# Mutating a minibinder against a CoA-binding domain-containing protein

The target is a CoA-binding domain-containing protein from the TACK group.

Target sequence: MVEVGKVAEDLRPFFEPSSIAVVGASRHVNKAGHVIFKNLAENKRKGLLRAELYPVNPKAKSILGFDCYPSLRRVPGPVELVVIVVPARLVPEIMRDAARKEARAIIIISPGFSEVGNHELEAAVVRIGRDAGMRILGPNCVGVFDP

Starting binder: GYTPAQRLALILLDHLHGYADEETLKELDELLKELKKNGDDYEKDEIKFVEAFKEFFKKKRKQ

A model of the two together, with the target as the first chain:
Amino acid sequence: MVEVGKVAEDLRPFFEPSSIAVVGASRHVNKAGHVIFKNLAENKRKGLLRAELYPVNPKAKSILGFDCYPSLRRVPGPVELVVIVVPARLVPEIMRDAARKEARAIIIISPGFSEVGNHELEAAVVRIGRDAGMRILGPNCVGVFDP
Amino acid sequence: GYTPAQRLALILLDHLHGYADEETLKELDELLKELKKNGDDYEKDEIKFVEAFKEFFKKKRKQ
Repeated sequence: MVEVGKVAEDLRPFFEPSSIAVVGASRHVNKAGHVIFKNLAENKRKGLLRAELYPVNPKAKSILGFDCYPSLRRVPGPVELVVIVVPARLVPEIMRDAARKEARAIIIISPGFSEVGNHELEAAVVRIGRDAGMRILGPNCVGVFDP
Repeated sequence: GYTPAQRLALILLDHLHGYADEETLKELDELLKELKKNGDDYEKDEIKFVEAFKEFFKKKRKQ
């Protein structure tokens, strides 16, 4: 049984991450990856976000003044929180990269899972996270409490 | 529209690390009421997350 105080400590990488990668960050203003990254970038420039911030997108060299990396594996340094906003079919691969990077917390924004009938894809994503000890927020559930 | 988990993620991303204010707590309270209203076992981890998020803000307010 998990006490509330222990839950808050286990979830700290969501609330006070030291480093954040946004996989699927985008320069294209109509993309969710643009809005998500822009808001984090603005907070960092205001001094309100202290975490290291890394956009990840194989099709860009920079996004909003930040060096952009082609994959999580290419990000220099630790990544504690990974935000995923790529097409759903790519998410399992990103989860495996996050596990190799020893990420602790995953936020999945991407649609295209159980809400459109892709239950096997969603189960695969959850399984990868649980096997690697990563806590997951999304895509359609919160997988932050292992039994 | 966004699922409750996606809404929570966006609230977290937009307001984390400096936006522990009444608007953030108001959004979390509204989400919590919505989640509890549905009362489904599949949503209890969302409730736990929101409650932990609120506890985090309480600790930051004491600083």

All structures and binding outcomes below come from computation, and none has been measured.

## Candidate 1: His17Ile/Phe49Met

On the binder, His17 in helix 1 only grazes target Leu48 and Leu49, while Phe49 in helix 3 nestles among target Leu11, Phe14, Phe15, Leu137 and Val142. Changing them to isoleucine and methionine is predicted to impair binding, so the starting design remains the incumbent.

Ile17 reaches target Asn39, Leu40 and Asn43, but Met49 keeps only Leu11 and Val142. Losing the ring's broad hydrophobic coverage may outweigh the new contacts, although the mutations are not tested separately.

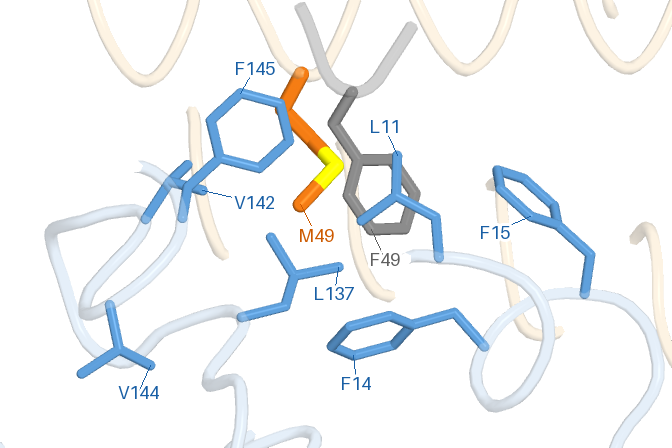
Phe49Met, with the old side chain gray, the new one orange and target residues blue, including Leu11, Phe14, Phe15, Leu137 and Val142. These views use one predicted model apiece and draw its polar contacts as dashes; the discussion ignores those that don't recur across predictions.

## Candidate 2: Phe56Tyr

This mutation adds a hydroxyl to a helix 3 ring that lies against target Phe15 and Glu16. It is predicted to be neutral and is not kept.

Tyr56 retains both neighbors and hydrogen-bonds to Glu16, while binder Phe49 loses touch with target Val142. The new bond may earn little because it replaces bonds to water.

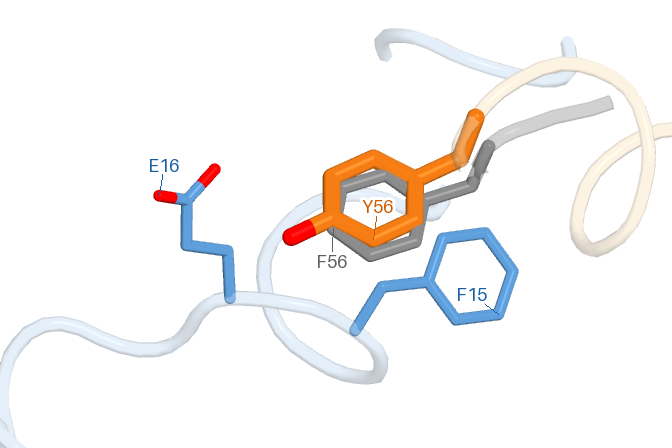
Phe56Tyr beside target Phe15 and Glu16.

## Candidate 3: His17Ala/Lys48Met

The binder's loosely engaged His17 becomes alanine, and Lys48, which rests on target Phe145 from helix 3, becomes methionine. The pair comes out far ahead in the prediction and becomes the incumbent.

Ala17 sits against target Asn39, and Met48 meets target Val7. Elsewhere, binder His15 gains contact with target Phe15, and binder Tyr19 touches and hydrogen-bonds to Asn39. A smaller residue at 17 may let this region settle, while methionine offers valine an uncharged partner. Either or both could be responsible.

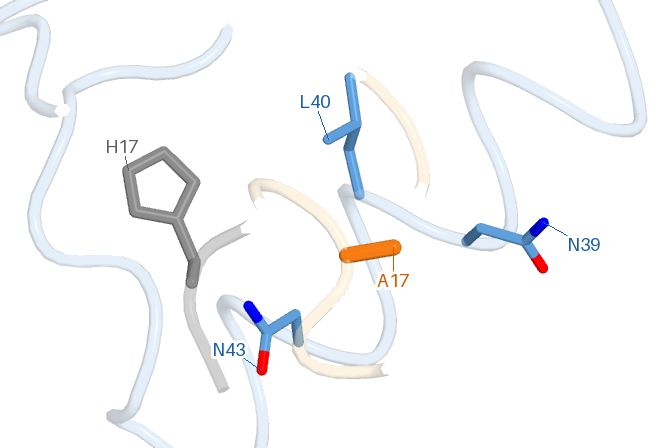
His17Ala near target Asn39, Leu40 and Asn43, with the old binder superimposed on the new pose.

## Candidate 4: Ala5Ile/Leu8Tyr

Two helix 1 residues grow: Ala5, next to target Asn140 and Cys141, and Leu8, which leans on target Leu137. Predicted binding is weaker, and the incumbent stays.

Ile5 adds target Pro139, but Tyr8 hardly engages Leu137. Binder Tyr19 also loses its hydrogen bond to target Asn39, although helix 3 gains contacts. The bulkier pair plausibly seats helix 1 less well.

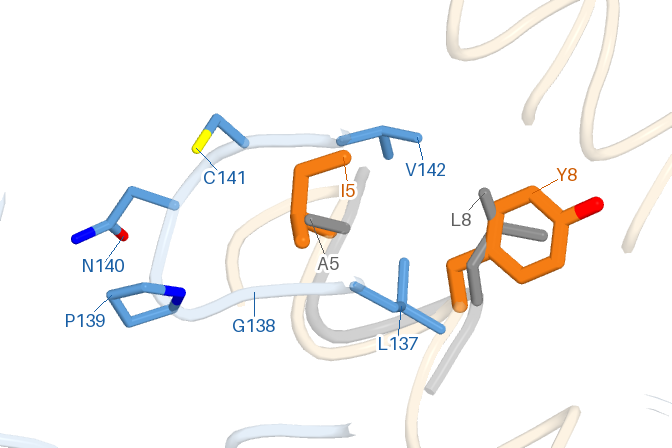
Ala5Ile/Leu8Tyr along the target segment from Leu137 to Val142.

## Candidate 5: Tyr19His/Ala52Trp

Histidine replaces the binder's loop residue Tyr19, which hydrogen-bonds to target Asn39. Tryptophan replaces Ala52, which faces target Ala8 and Phe15 from helix 3. The combination is predicted to be deleterious and is dropped.

His19 still touches Asn39 but lacks the bond. Trp52 adds target Leu11, while binder Phe49 loses target Leu137. The cost could come from the missing bond or from crowding by the indole.

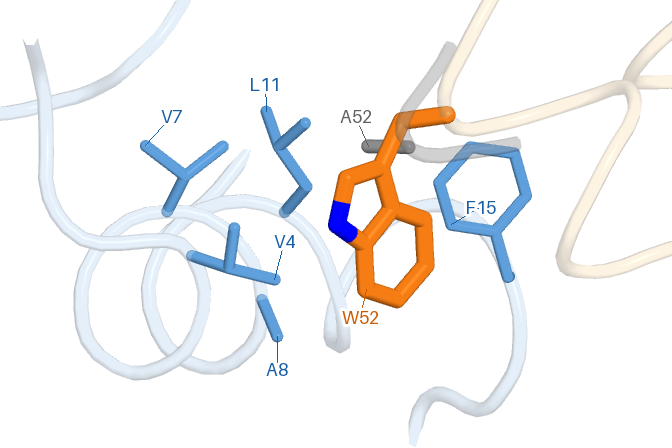
Ala52Trp among target Val4, Val7, Ala8, Leu11 and Phe15.

## Candidate 6: Phe56His

Binder Phe56, still against target Phe15 and Glu16, takes a smaller, more polar ring. The swap is predicted to be harmless but brings no gain, so phenylalanine stays.

His56 keeps the same partners. Together with the tyrosine result, this suggests that the site accepts rings of varying polarity.

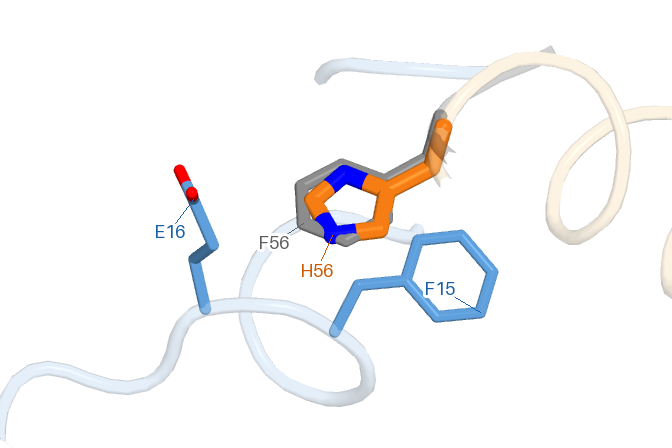
Phe56His next to target Phe15 and Glu16.

## Candidate 7: Phe53Leu

Leucine replaces Phe53, a helix 3 residue in contact with target Phe15. Predicted binding is essentially unchanged, and the incumbent stands.

Leu53 also reaches Phe15, so a nonaromatic hydrophobic side chain can apparently do this job.

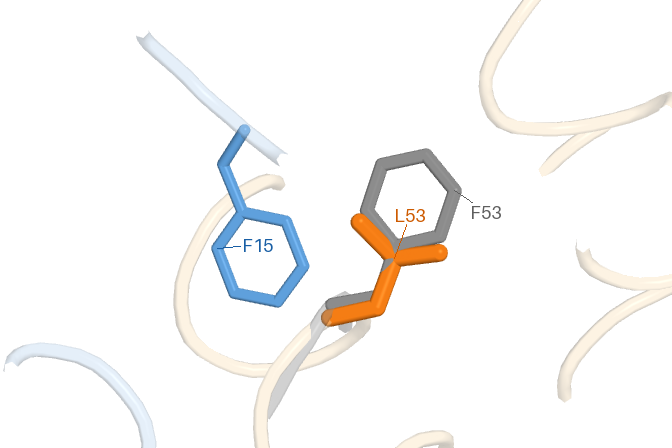
Phe53Leu alongside target Phe15.

## Candidate 8: Leu12Lys

Leu12 in helix 1 fits against target Phe14, Phe15 and Ile107. Mutating it to lysine is predicted to be severely harmful, and the change is discarded.

No reliable bound arrangement emerges, so there are no new contacts to interpret. The likely problem is that lysine's charge would have to shed water in a hydrophobic patch with nothing to compensate it.

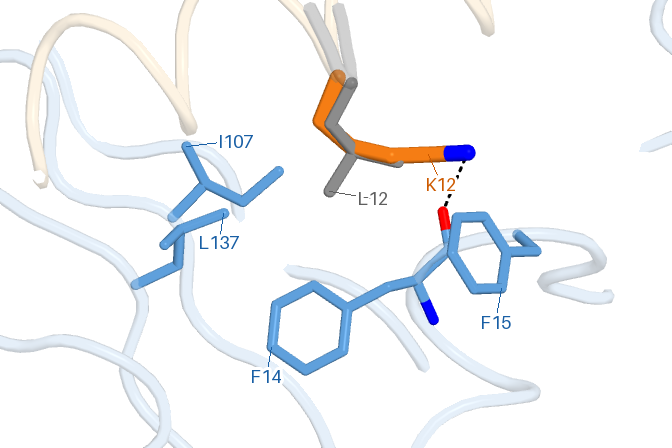
Leu12Lys with target Phe14, Phe15, Ile107 and Leu137.

## Candidate 9: Ala9Met/Gly18Gln

Ala9, touching target Leu137 from helix 1, becomes methionine, and the binder's loop residue Gly18, which skims target Asn43, becomes glutamine. This candidate falls far behind in the prediction and is set aside.

Met9 extends to target Ile107, Ile109 and Gly138, while Gln18 remains marginal. Binder Leu13 loses target Val83, Tyr19 loses its bond to target Asn39, and the backbone bond to Asn43 shifts from binder Leu16 to Ala17. The long methionine may displace the helix, or the loop may need glycine's flexibility.

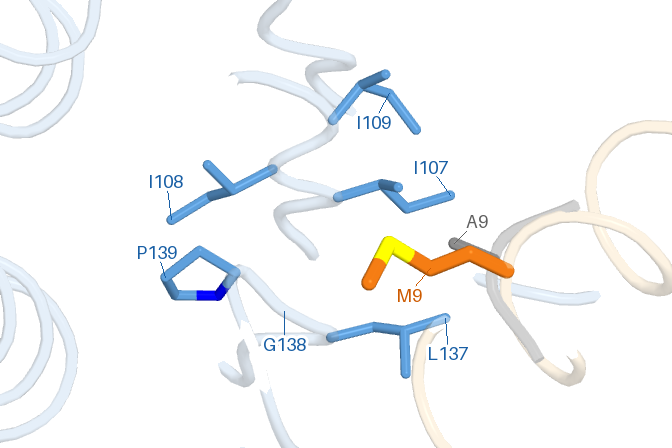
Ala9Met by target Ile107 to Ile109 and Leu137 to Pro139.

## Candidate 10: Leu13Val/Phe53Ile

Leu13 in helix 1 contacts target Ile36, Val83 and Ile109, and binder Phe53 rests on target Phe15. Substituting valine and isoleucine is predicted to impair binding, so neither is kept.

Val13 holds Ile36 and finds target Ile107 but loses Val83 and Ile109. Ile53 adds target Leu11. The binder's N-terminal end gains contacts with target Pro139, while its Phe49 and Ala52 part from target Phe15. Valine may be too short, and both replacements are beta-branched, which tends to suit helices less well than leucine's shape.

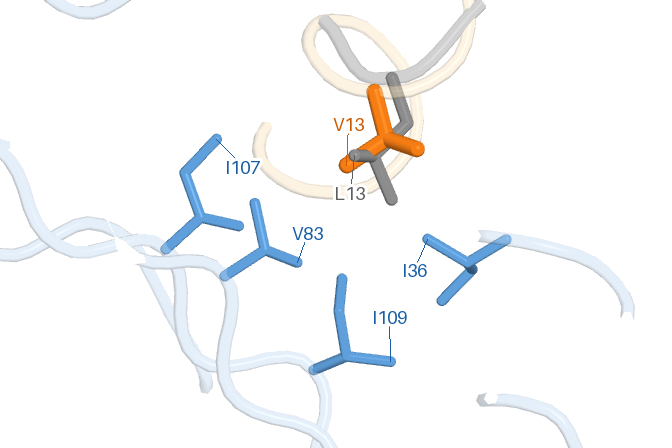
Leu13Val among target Ile36, Val83, Ile107 and Ile109.

## Candidate 11: Ala9Ile

Binder Ala9, beside target Leu137, now changes alone. Isoleucine comes out level in the prediction, and alanine is retained.

Ile9 adds target Ile107, but binder Leu13 loses target Val83 and Ile109. Leu13 also gave up Val83 in the candidate containing Met9, so extra bulk here seems to compete with a neighbor's packing.

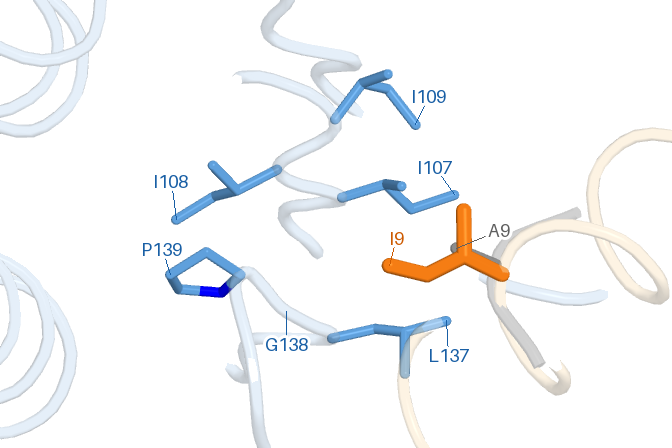
Ala9Ile near target Ile107 to Ile109 and Leu137 to Pro139.

## Candidate 12: Phe49Met/Phe53Asp

Two helix 3 rings are replaced: Phe49, spanning target Leu11, Phe14, Phe15, Leu137 and Val142, and Phe53, on target Phe15. Predicted binding is much weaker, and the incumbent keeps both.

Met49 reaches only Leu11 and Phe14, and Asp53 has no lasting target contact. Thinner packing and a carboxylate beside a nonpolar surface probably both contribute.

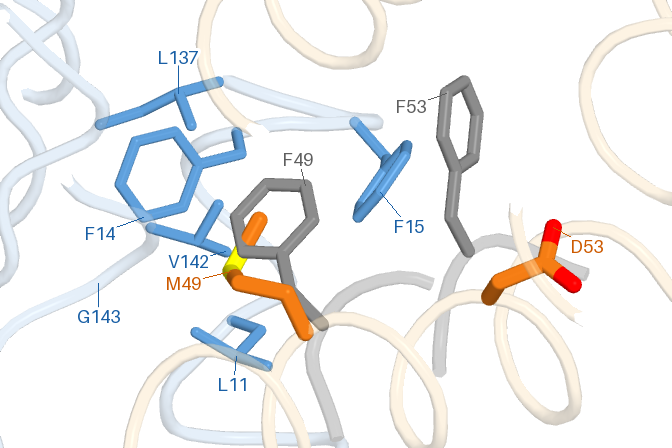
Phe49Met/Phe53Asp with target Leu11, Phe14, Phe15, Leu137 and Val142.

## Candidate 13: Glu46Thr

Glu46 in helix 3 lies against target Val142 and hydrogen-bonds to its backbone. Threonine here is predicted to be beneficial, and it joins His17Ala/Lys48Met in the incumbent.

Thr46 keeps the packing without the hydrogen bond, so the contacts alone do not explain the gain. A short, uncharged side chain may simply cost less to shield from water beside valine.

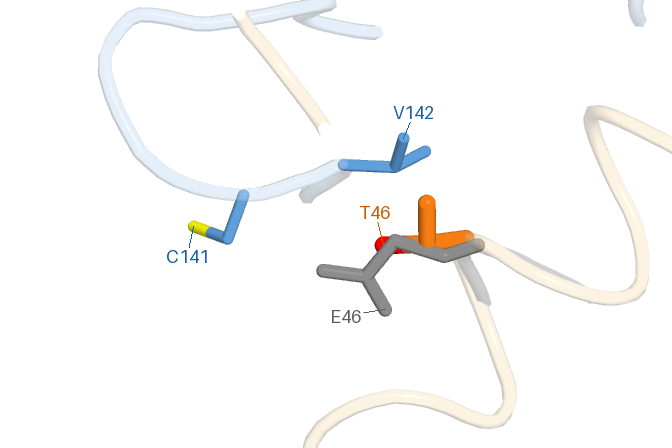
Glu46Thr beside target Cys141 and Val142.

## Candidate 14: Asn38Gln/Glu55Lys

Asn38 in helix 2 is lengthened, and Glu55 in helix 3 has its charge reversed. Neither contacts the target consistently in the incumbent. The pair is predicted to be neutral and is not carried forward.

Gln38 and Lys55 are just as disengaged, which probably accounts for the lack of effect.

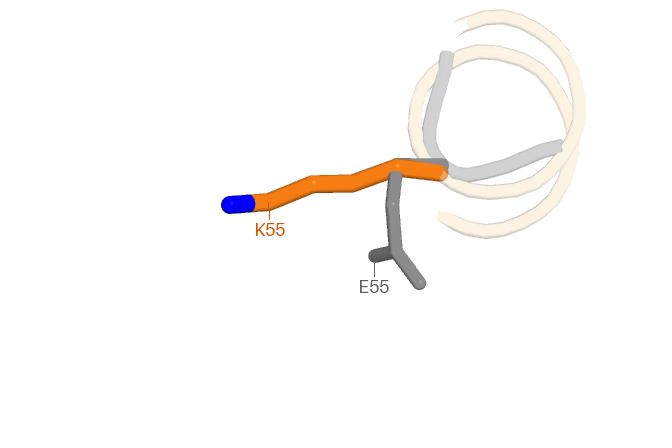
Glu55Lys, with no target residue near enough to draw.

## Candidate 15: Leu16Phe/Phe53Thr

Leu16 in helix 1 touches target Pro17 and bonds through its backbone to target Asn43. It becomes phenylalanine, while binder Phe53, on target Phe15, becomes threonine. The mutations are predicted to be strongly deleterious and are rejected.

Binder Phe16 keeps those interactions and adds target Phe14, Phe15, Ile20, Leu40, Leu49 and Leu81, and Thr53 still touches Phe15. However, binder Leu12 loses target Phe14 and Ile107, and binder His15 loses a hydrogen bond. The new ring may pry Leu12 away, or threonine may cover Phe15 poorly. More contacts need not mean a better design.

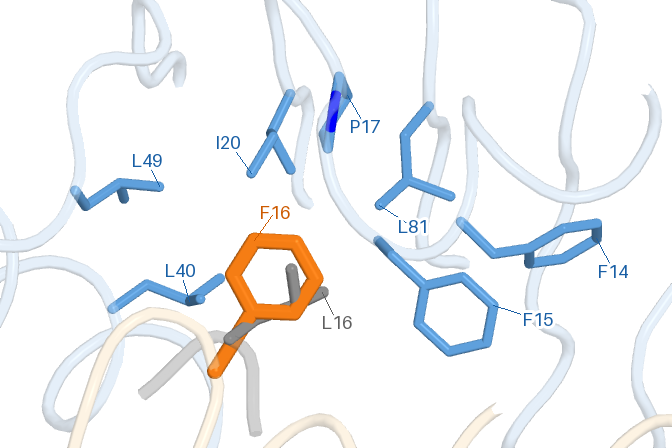
Leu16Phe among target Phe14, Phe15, Pro17, Ile20, Leu40, Leu49 and Leu81.

## Candidate 16: Thr3Ser

Thr3, in the loop before helix 1, only brushes target Pro139 and Asn140. Trimming it to serine leaves predicted binding about the same, and the incumbent is unchanged.

Ser3 is equally peripheral, suggesting that the methyl group contributes little.

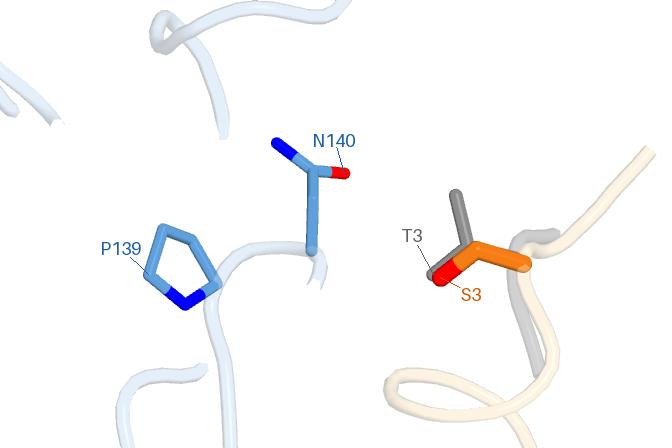
Thr3Ser near target Pro139 and Asn140.

## Candidate 17: His15Phe/Tyr42Gln

His15 in helix 1 rests on target Phe15 and hydrogen-bonds to its backbone, whereas Tyr42 in helix 3 has no persistent target partner. Changing them to phenylalanine and glutamine is predicted to improve binding, and both enter the incumbent.

The binder's new Phe15 lies against the target's Phe15 without that bond, and Gln42 stays off the interface. Binder Tyr19 gains a hydrogen bond to target Glu42, and target Leu11 now meets binder Ala52 instead of Phe49. Better nonpolar ring packing is a plausible cause, but an indirect effect of Tyr42Gln cannot be excluded.

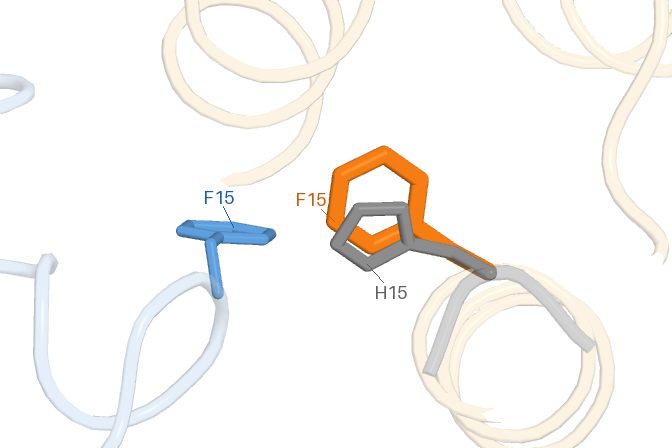
Binder mutation His15Phe beside target Phe15.

## The final design: His15Phe/His17Ala/Tyr42Gln/Glu46Thr/Lys48Met

The best design overall comes out far ahead of the starting binder in the prediction, and its interface is modelled with confidence.

Final sequence: GYTPAQRLALILLDFLAGYADEETLKELDELLKELKKNGDDQEKDTIMFVEAFKEFFKKKRKQ

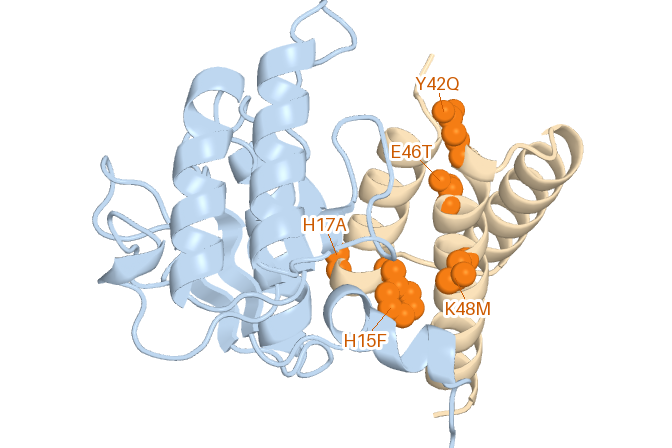
The whole final complex, with the target pale blue, the binder pale orange and side chains that differ from the start as orange spheres.

## What this target wants from a binder

The predictions favor a hydrophobic face, built from helices 1 and 3, over target Phe14, Phe15, Ile107 and Leu137. Leucine at binder position 12 has the clearest support. Leu13, Leu16 and Phe49 also look worth preserving, although that evidence comes from paired mutations. Position 53 accepts phenylalanine or leucine, and position 56 accepts phenylalanine, tyrosine or histidine.

Around this core, the predictions prefer threonine to glutamate at binder position 46, the only gain traced to a single mutation. They also favor small Ala17 together with nonpolar Met48, and aromatic Phe15 together with Gln42. The hydrogen bond from binder Tyr19 to target Asn39 seems useful, since the candidates that lose it come out behind.

The modelled results argue against a charge at binder position 12 and, less directly, against aspartate or threonine at 53 and methionine at 49. Extra bulk at 5, 8, 9, 16 or 52 brings no predicted benefit in the combinations tried, where new contacts repeatedly come at the expense of existing ones.